Student: The surface this nanobody covers has a helical part and, beside it, a stretch of strand. It belongs to a bacterial DUF5615 domain-containing protein.

The target sequence is: MRLLVDMNLSPDWIPVLEAWGWEAIHWIDVGAPNAPDTELLAHARDKDRIVLTQDLDFAQLLFAARETGPSVVILRIADEFDSAVRLHVCEMIRLAAEDLTNGALLTISASRARLRKLPI

The starting nanobody is: QVQLVESGGALVQPGGSLRLSCAASGFTFTTLQASWYRQAPGKEREWVAAILYDDGSTSYEDSVKGRFTISRDDARNTVYLQMNSLKPEDTAVYYCARYTRPGLLIELYWGQGTQVTVSS

Backbone model:
Amino acid sequence: MRLLVDMNLSPDWIPVLEAWGWEAIHWIDVGAPNAPDTELLAHARDKDRIVLTQDLDFAQLLFAARETGPSVVILRIADEFDSAVRLHVCEMIRLAAEDLTNGALLTISASRARLRKLPI
Amino acid sequence: QVQLVESGGALVQPGGSLRLSCAASGFTFTTLQASWYRQAPGKEREWVAAILYDDGSTSYEDSVKGRFTISRDDARNTVYLQMNSLKPEDTAVYYCARYTRPGLLIELYWGQGTQVTVSS
């Protein structure tokens, strides 16, 4: 899997995701820090990357676009720096890998994740 | 509905062995992964071992590699953790967890925990 980490998540996520065997880049190394979410989504689509974010607005952007990609993972977690939370997130992403490759919105919370197939 | 019940925790001397069991009942057939976690007093809960149900592959936290073995018995709906060469540092409450997939959800279920104490 190839991920794009949104500005609302720490660059510390890059080594976390890479330890799971995934390619990851952070938006701070890609474009303007204040770029609109639509620009981030367009980049993710063009480069075939899965977006990792805490911003619920990506769900509305996916709904408005009516497209089959990019896949988006939205984190609804308490502490992105907690090691147990990071492990949980990566386990959920791995368990949803087939769906994310095929186009999905994955919303991860403390004890569950919900999948919605794209387009939504 | 999935219920997970751990058993096998005990007081043992350093260098000793224990086998923990995690019996599942009321579960769906869409188990994706079973895992063991542990939590020492005043510490974060940490991952110990996992087994994937699709291919049977196993993984271990570095400090337990070569000493602990996760396995499953599908006929009994039970997951085991064989712990050899136990150290005082292994003292913790051990929890089993299962990731299941009912439809478009991925759900994490926990057992109640079983106490392992390694002490002279």
């Amino acid at each position: 899997m190839r991920l794009l980490v949104d500005m609302n998540l720490s660059p510390d996520w890059i080594p976390v995701l890479e330890a799971w065997g995934w390619e990851a880049i952070h938006w701070i190394d890609v474009g303007a820090p204040n770029a609109p979410d639509t620009e981030l989504l367009a980049h993710a689509r063009d480069k075939d990357r899965i977006v990792l974010t805490q911003d619920l607005d990506f769900a509305q952007l996916l709904f408005a676009a009516r497209e089959t990609g990019p896949s988006v993972v939205i984190l609804r977690i308490a502490d992105e720096f907690d090691s147990a939370v990071r492990l949980h997130v990566c386990e959920m992403i791995r368990l949803a890998a087939e769906d994310l490759t095929n186009g999905a919105l994955l919303t991860i919370s403390a004890s569950r994740a919900r999948l919605r197939k794209l387009p939504i | 509905q999935v219920q997970l019940v751990e058993s096998g925790g005990a007081l043992v001397q350093p260098g000793g062995s224990l086998r923990l069991s995690c019996a599942a009942s009321g579960f769906t057939f869409t188990t994706l992964q079973a895992s063991w976690y542990r939590q020492a007093p005043g510490k974060e809960r940490e991952w110990v071992a996992a087994i994937l149900y699709d291919d049977g592959s196993t993984s271990y936290e570095d400090s337990v590699k070569g000493r602990f073995t996760i396995s499953r018995d599908d006929a009994r709906n039970t997951v085991y953790l064989q712990m050899n060469s136990l150290k005082p540092e292994d003292t913790a409450v051990y929890y089993c967890a299962r990731y299941t997939r009912p439809g478009l959800l991925i759900e994490l279920y926990w057992g109640q925990g079983t106490q392992v104490t390694v002490s002279s």

How do they meet?

Tutor: The binder's CDR3 runs along target residues S111 to L115, pairing backbone to backbone, and reaches onto the helix around E91, M92 and L95. CDR1, CDR2 and the framework also meet that helix. Numbering is sequential along each chain, with no antibody scheme. All structures and binding outcomes here are computed, not measured. Each variant is compared with the template, the best design so far.

Student: What does I106L+E107S do in CDR3?

Tutor: Binder I106 rests against target M92, L95 and A96 and shares a backbone hydrogen bond with A113, while binder E107 forms a salt bridge with target R112. The variant is predicted to be very harmful, and no reliable binding pose emerges. Serine gives up the charge and leucine branches differently from isoleucine, so either could be responsible.

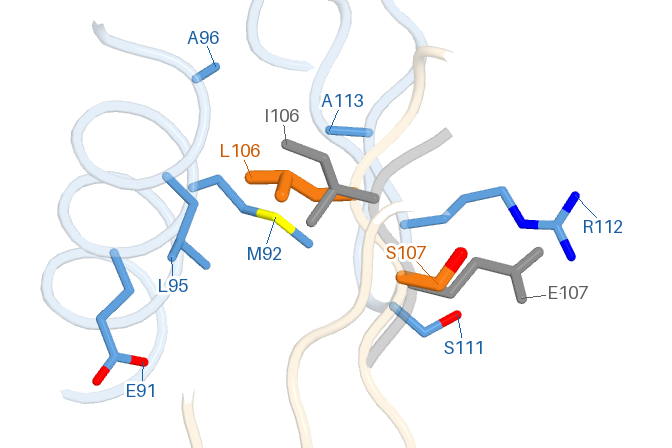
I106L+E107S laid onto the template's pose near target M92, L95, A96 and R112, with old side chains gray, new ones orange and target residues blue. Dashes in these pictures mark polar contacts in a single prediction; the discussion ignores those that don't recur across predictions.

Student: And L52I+L108T?

Tutor: L52 in CDR2 leans on target R94. L108 in CDR3 lies against target S111 and pairs with its backbone. This combination is predicted to be strongly harmful, leaving the binder's placement uncertain. A smaller, polar threonine may cover the area around target S111 poorly, though its effect is not isolated.

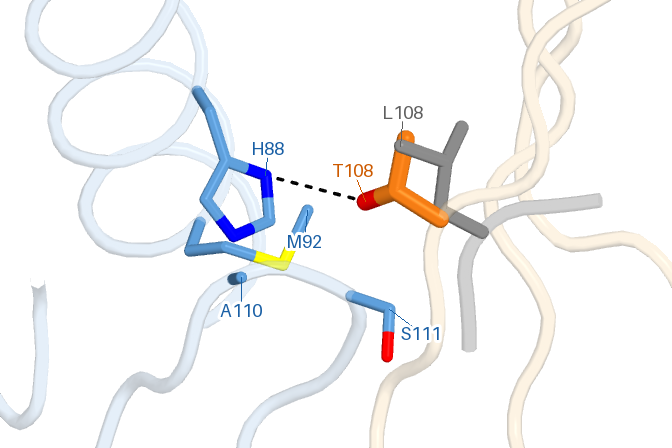
L108T beside target H88, M92, A110 and S111.

Student: What about Y99R+I106L?

Tutor: Y99 in CDR3 hydrogen-bonds to target E91 and lies across E91, M92 and L95, sharing the last two with binder I106. Replacing both is predicted to do great harm, and the new contacts cannot be trusted. Arginine could in principle pair with a glutamate, but it may be a poor substitute for a ring on this largely nonpolar patch.

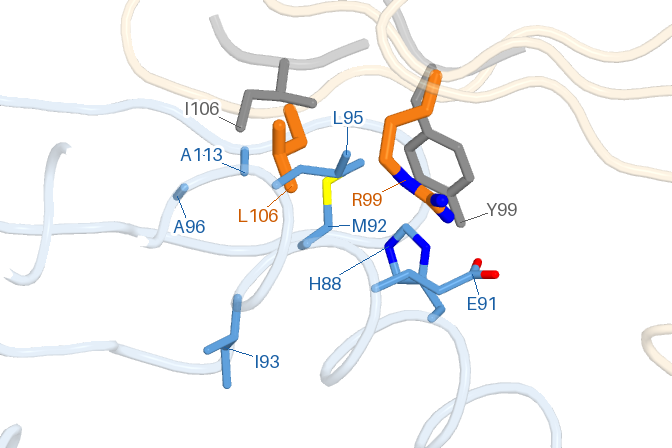
Y99R+I106L overlaid on the template's pose, with target E91, M92, L95 and A96.

Student: How does L32K+Y99K fare?

Tutor: L32 in CDR1 touches target L95, as binder Y99 does. The two lysines are predicted to be very harmful, with no dependable pose. Charged groups are costly to take out of water, which may be the trouble around this target leucine.

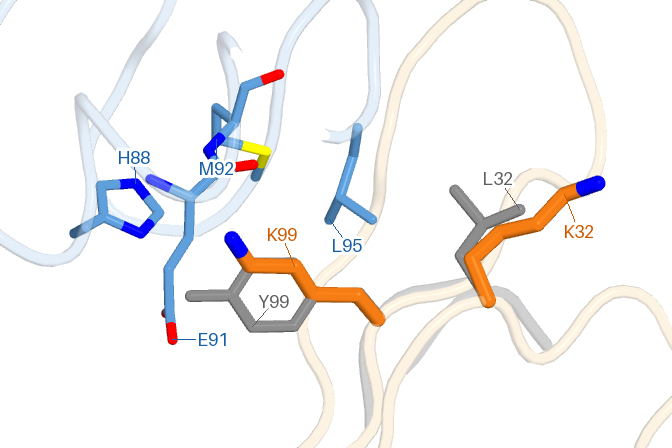
L32K+Y99K placed on the template's pose near target H88, E91, M92 and L95.

Student: What happens with S35N+Y99E?

Tutor: S35 in CDR1 only grazes target E91, the hydrogen-bond partner of binder Y99. Severe harm is predicted, and the complex is left undefined. Glutamate removes the ring and would put a negative charge near target E91, a plausible repulsion. The asparagine's share is unknown.

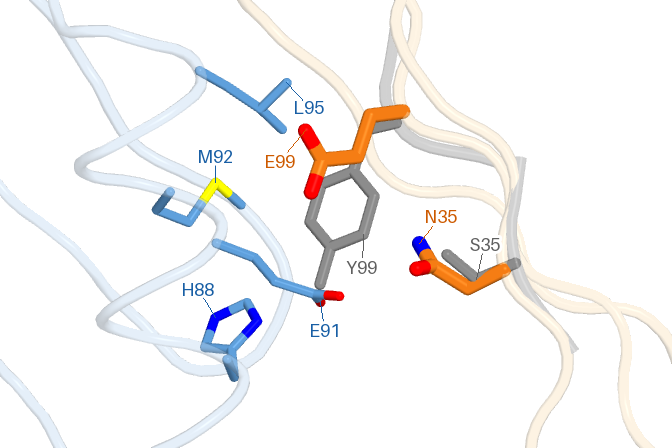
S35N+Y99E laid onto the template's pose, with target H88, E91, M92 and L95.

Student: And I106T+L108W?

Tutor: Both old residues pair with the target's backbone, I106 also covering target M92, L95 and A96, and L108 resting on target S111. The variant is predicted to be highly harmful, and its geometry is unreliable. Threonine offers less nonpolar surface, and tryptophan may be too bulky for its site.

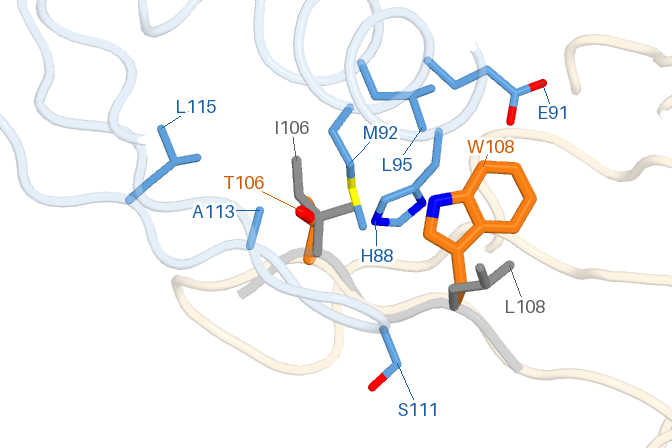
I106T+L108W overlaid on the template's pose near target H88, M92, L95 and S111.

Student: What does Y99E+R101N give?

Tutor: Besides the tyrosine over the helix, this replaces R101 in CDR3, which has a salt bridge to target D99. It is predicted to be very harmful, yielding no credible pose. The loop becomes more negative opposite the target's acidic E91 and D99, which probably adds to the cost of losing the ring.

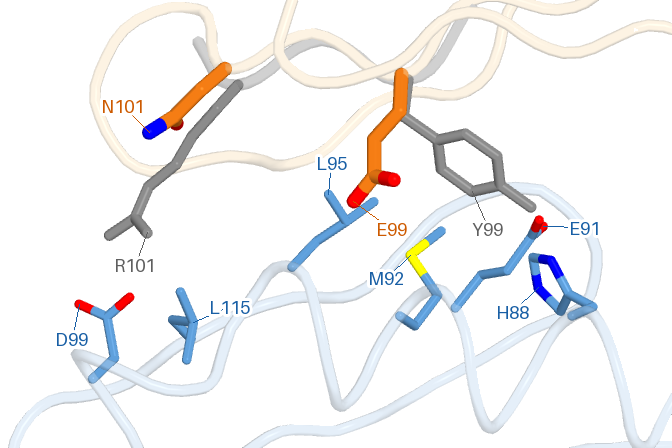
Y99E+R101N set on the template's pose, with target E91, M92, L95 and D99.

Student: How about F29S+L52I?

Tutor: F29 in CDR1 has no consistent contact with the target, and binder L52 lies against target R94. This pair is predicted to be helpful, and both substitutions enter the template. Binder S29 makes no lasting contact either, and I52 only brushes target R94, so the contacts do not explain the gain. Since isoleucine is acceptable here, L108T looks the likelier cause of the harm from L52I+L108T.

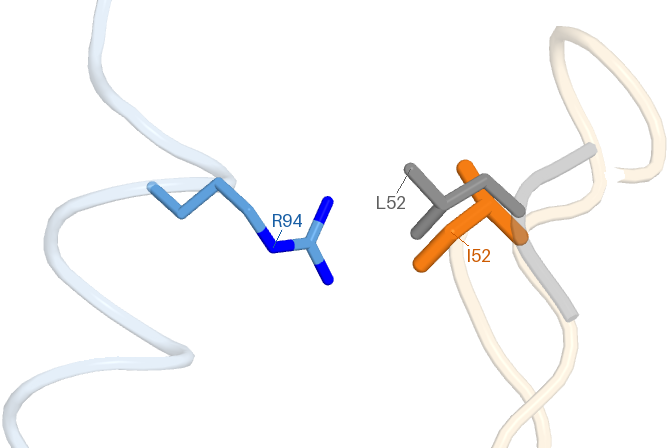
L52I beside target R94.

Student: On that template, what does I52Y+R101L do?

Tutor: Binder I52 just reaches target R94, and binder R101 pairs with target D99. The change is predicted to be strongly harmful, with no trustworthy arrangement of the chains. Leucine cannot keep the salt bridge, and tyrosine may crowd the helix, but the two effects cannot be separated.

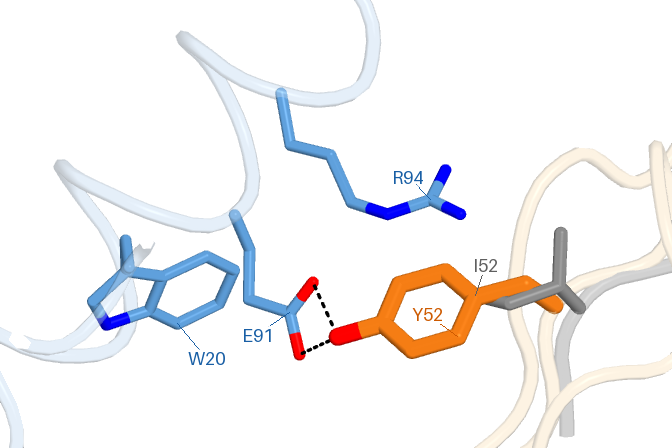
I52Y with target W20, E91 and R94.

Student: And Y99R+L105I?

Tutor: In this template, binder Y99 hydrogen-bonds to target H88 as well as E91, and still covers M92 and L95. L105 in CDR3 rests on target R114. Together the substitutions are predicted to be very harmful, and the pose is uncertain. Suspicion falls on Y99R, which also appears in an earlier harmful pair and is much the larger chemical change.

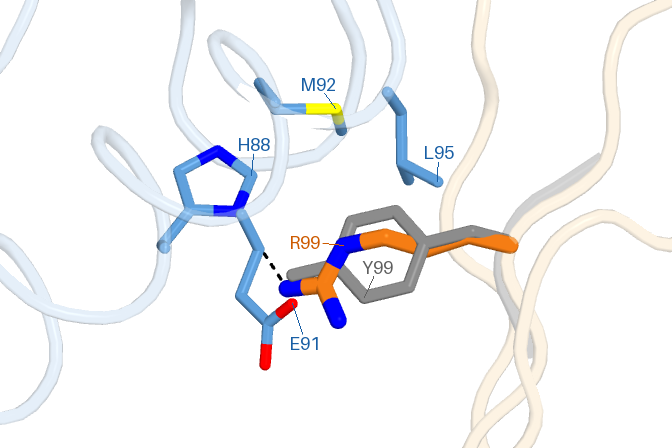
Y99R among target H88, E91, M92 and L95.

Student: What comes of I52L+L104F?

Tutor: Binder I52 skims target R94, while L104 in CDR3 both touches target L115 and pairs with its backbone. The variant is predicted to be harmless but no real improvement, so the template stays. The restored L52 settles against target R94. F104 keeps the backbone bond but loses the packing on target L115, which binder I106 picks up. Position 104 may tolerate the swap because its backbone bond does not need a particular side chain.

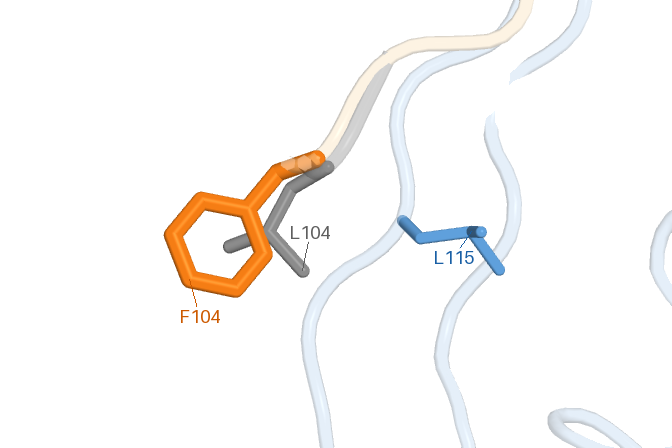
L104F next to target L115.

Student: What about I52T+L108F?

Tutor: These replace the binder's light contact with target R94 and its leucine against target S111. The result is predicted to be severely harmful, with no clear docking position. Phenylalanine is still hydrophobic, so position 108 may need leucine's shape too, although I52T could contribute.

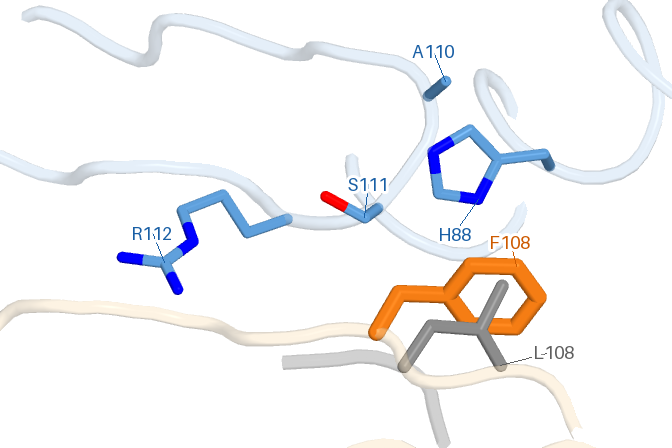
L108F near target H88, A110, S111 and R112.

Student: And Q33Y+L108Q?

Tutor: Q33 in CDR1 hydrogen-bonds to target E91 and R94, and binder L108 sits on target S111. This too is predicted to be very harmful, and no contacts can be assigned with confidence. Glutamine's amide can donate to an acid while accepting from an arginine, an arrangement tyrosine probably cannot copy. Losing the leucine may hurt as well.

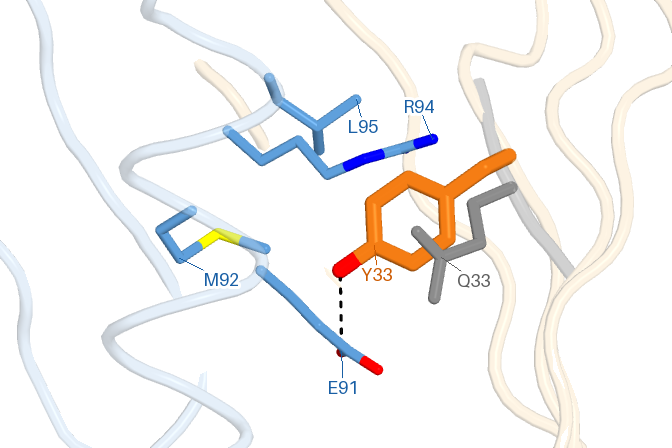
Q33Y with target E91, M92, R94 and L95.

Student: How does Y99R+I106V turn out?

Tutor: Binder Y99 and I106 jointly cover target M92 and L95. A large harmful effect is predicted, again without a reliable pose. Valine keeps isoleucine's branching but is one carbon smaller, so with the ring also gone, the patch is probably poorly covered.

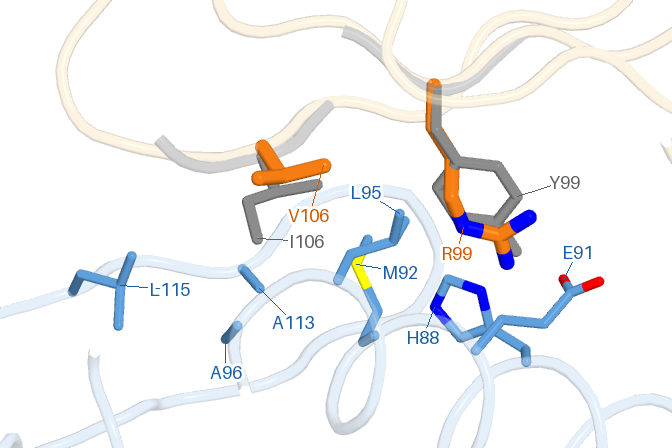
Y99R+I106V laid onto the template's pose near target E91, M92, L95 and A96.

Student: What does S35K+P102S do?

Tutor: Binder S35 scarcely reaches target E91, and P102 in CDR3 has no regular partner on the target. The pair is predicted to be very helpful and becomes the template. K35 forms a salt bridge with target E91, while S102 has no stable target contact. The new charge pair may help, but so may replacing a rigid proline, which could let CDR3 settle more easily.

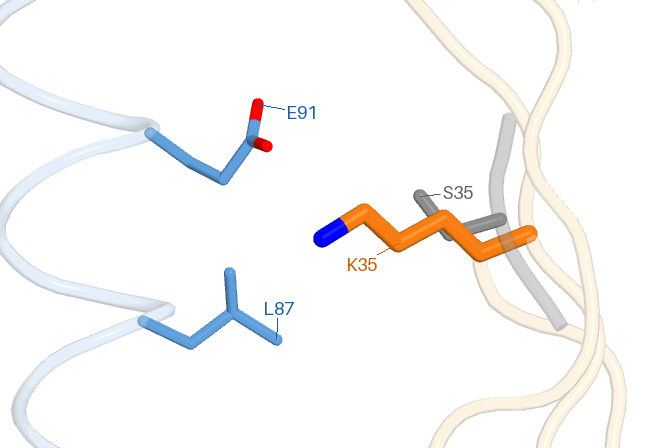
S35K beside target L87 and E91.

Student: And K35S+L105I?

Tutor: Binder K35 holds that salt bridge to target E91, and in this template binder L105 leans on target R112. The variant is predicted to be helpful, so both substitutions are kept. S35 has no persistent target contact, I105 spans target R112 and R114, and binder E107 gains packing against R112. Isoleucine's branching suits an extended backbone, which may favor pairing with the strand. The salt bridge at binder position 35 appears dispensable here, hinting that P102S contributes to the previous gain, though no variant isolates it.

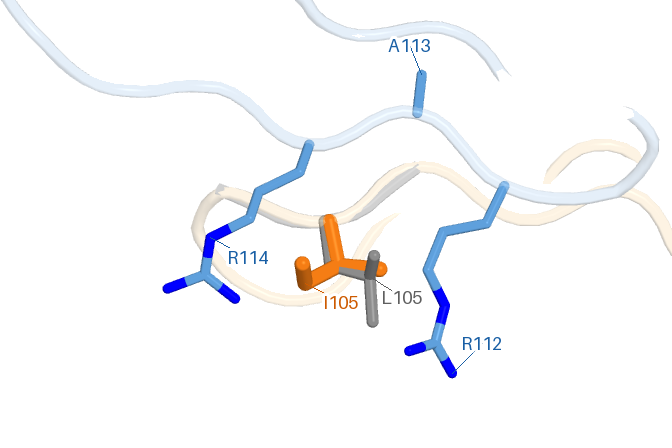
L105I with target R112, A113 and R114.

Student: Which design is best overall?

Tutor: That one, which differs from the start by F29S+L52I+P102S+L105I. Together these are predicted to be very helpful, and the modelled interface is confident.

Its sequence is: QVQLVESGGALVQPGGSLRLSCAASGFTSTTLQASWYRQAPGKEREWVAAIIYDDGSTSYEDSVKGRFTISRDDARNTVYLQMNSLKPEDTAVYYCARYTRSGLIIELYWGQGTQVTVSS

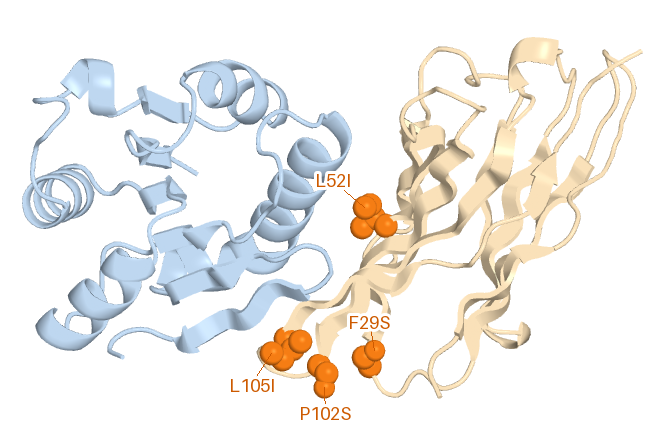
The whole final complex, with the target pale blue, the binder pale orange and side chains that differ from the start as orange spheres.

Student: So what does this target want from a binder?

Tutor: The predictions favor a CDR3 whose backbone at 104, 106 and 108 pairs with target L115, A113 and S111. Along it, they favor leucine or phenylalanine at 104, isoleucine at 105 against the target's two arginines, isoleucine at 106 over target M92 and L95, and leucine at 108 against target H88 and S111.

On the helix, they favor the ring of binder Y99 across target H88, E91, M92 and L95, and the amide of binder Q33 between target E91 and R94. The best design also keeps binder L32 on target L95 and the framework aromatics Y37 and W47 on target L87. Its salt bridges join binder R101 to target D99 and binder E107 to target R112. Binder position 35 can be serine or lysine, 52 can be leucine or isoleucine, and serines at 29 and 102 accompany gains without steady target contact.

The predictions disfavor variants that put a charge at binder 99, reshape 106 or 108, replace L32 or Q33, or give up the salt bridges at 101 or 107. Because the substitutions come in pairs, these warnings are firmest where the harm recurs with different partners, at binder positions 99, 106 and 108.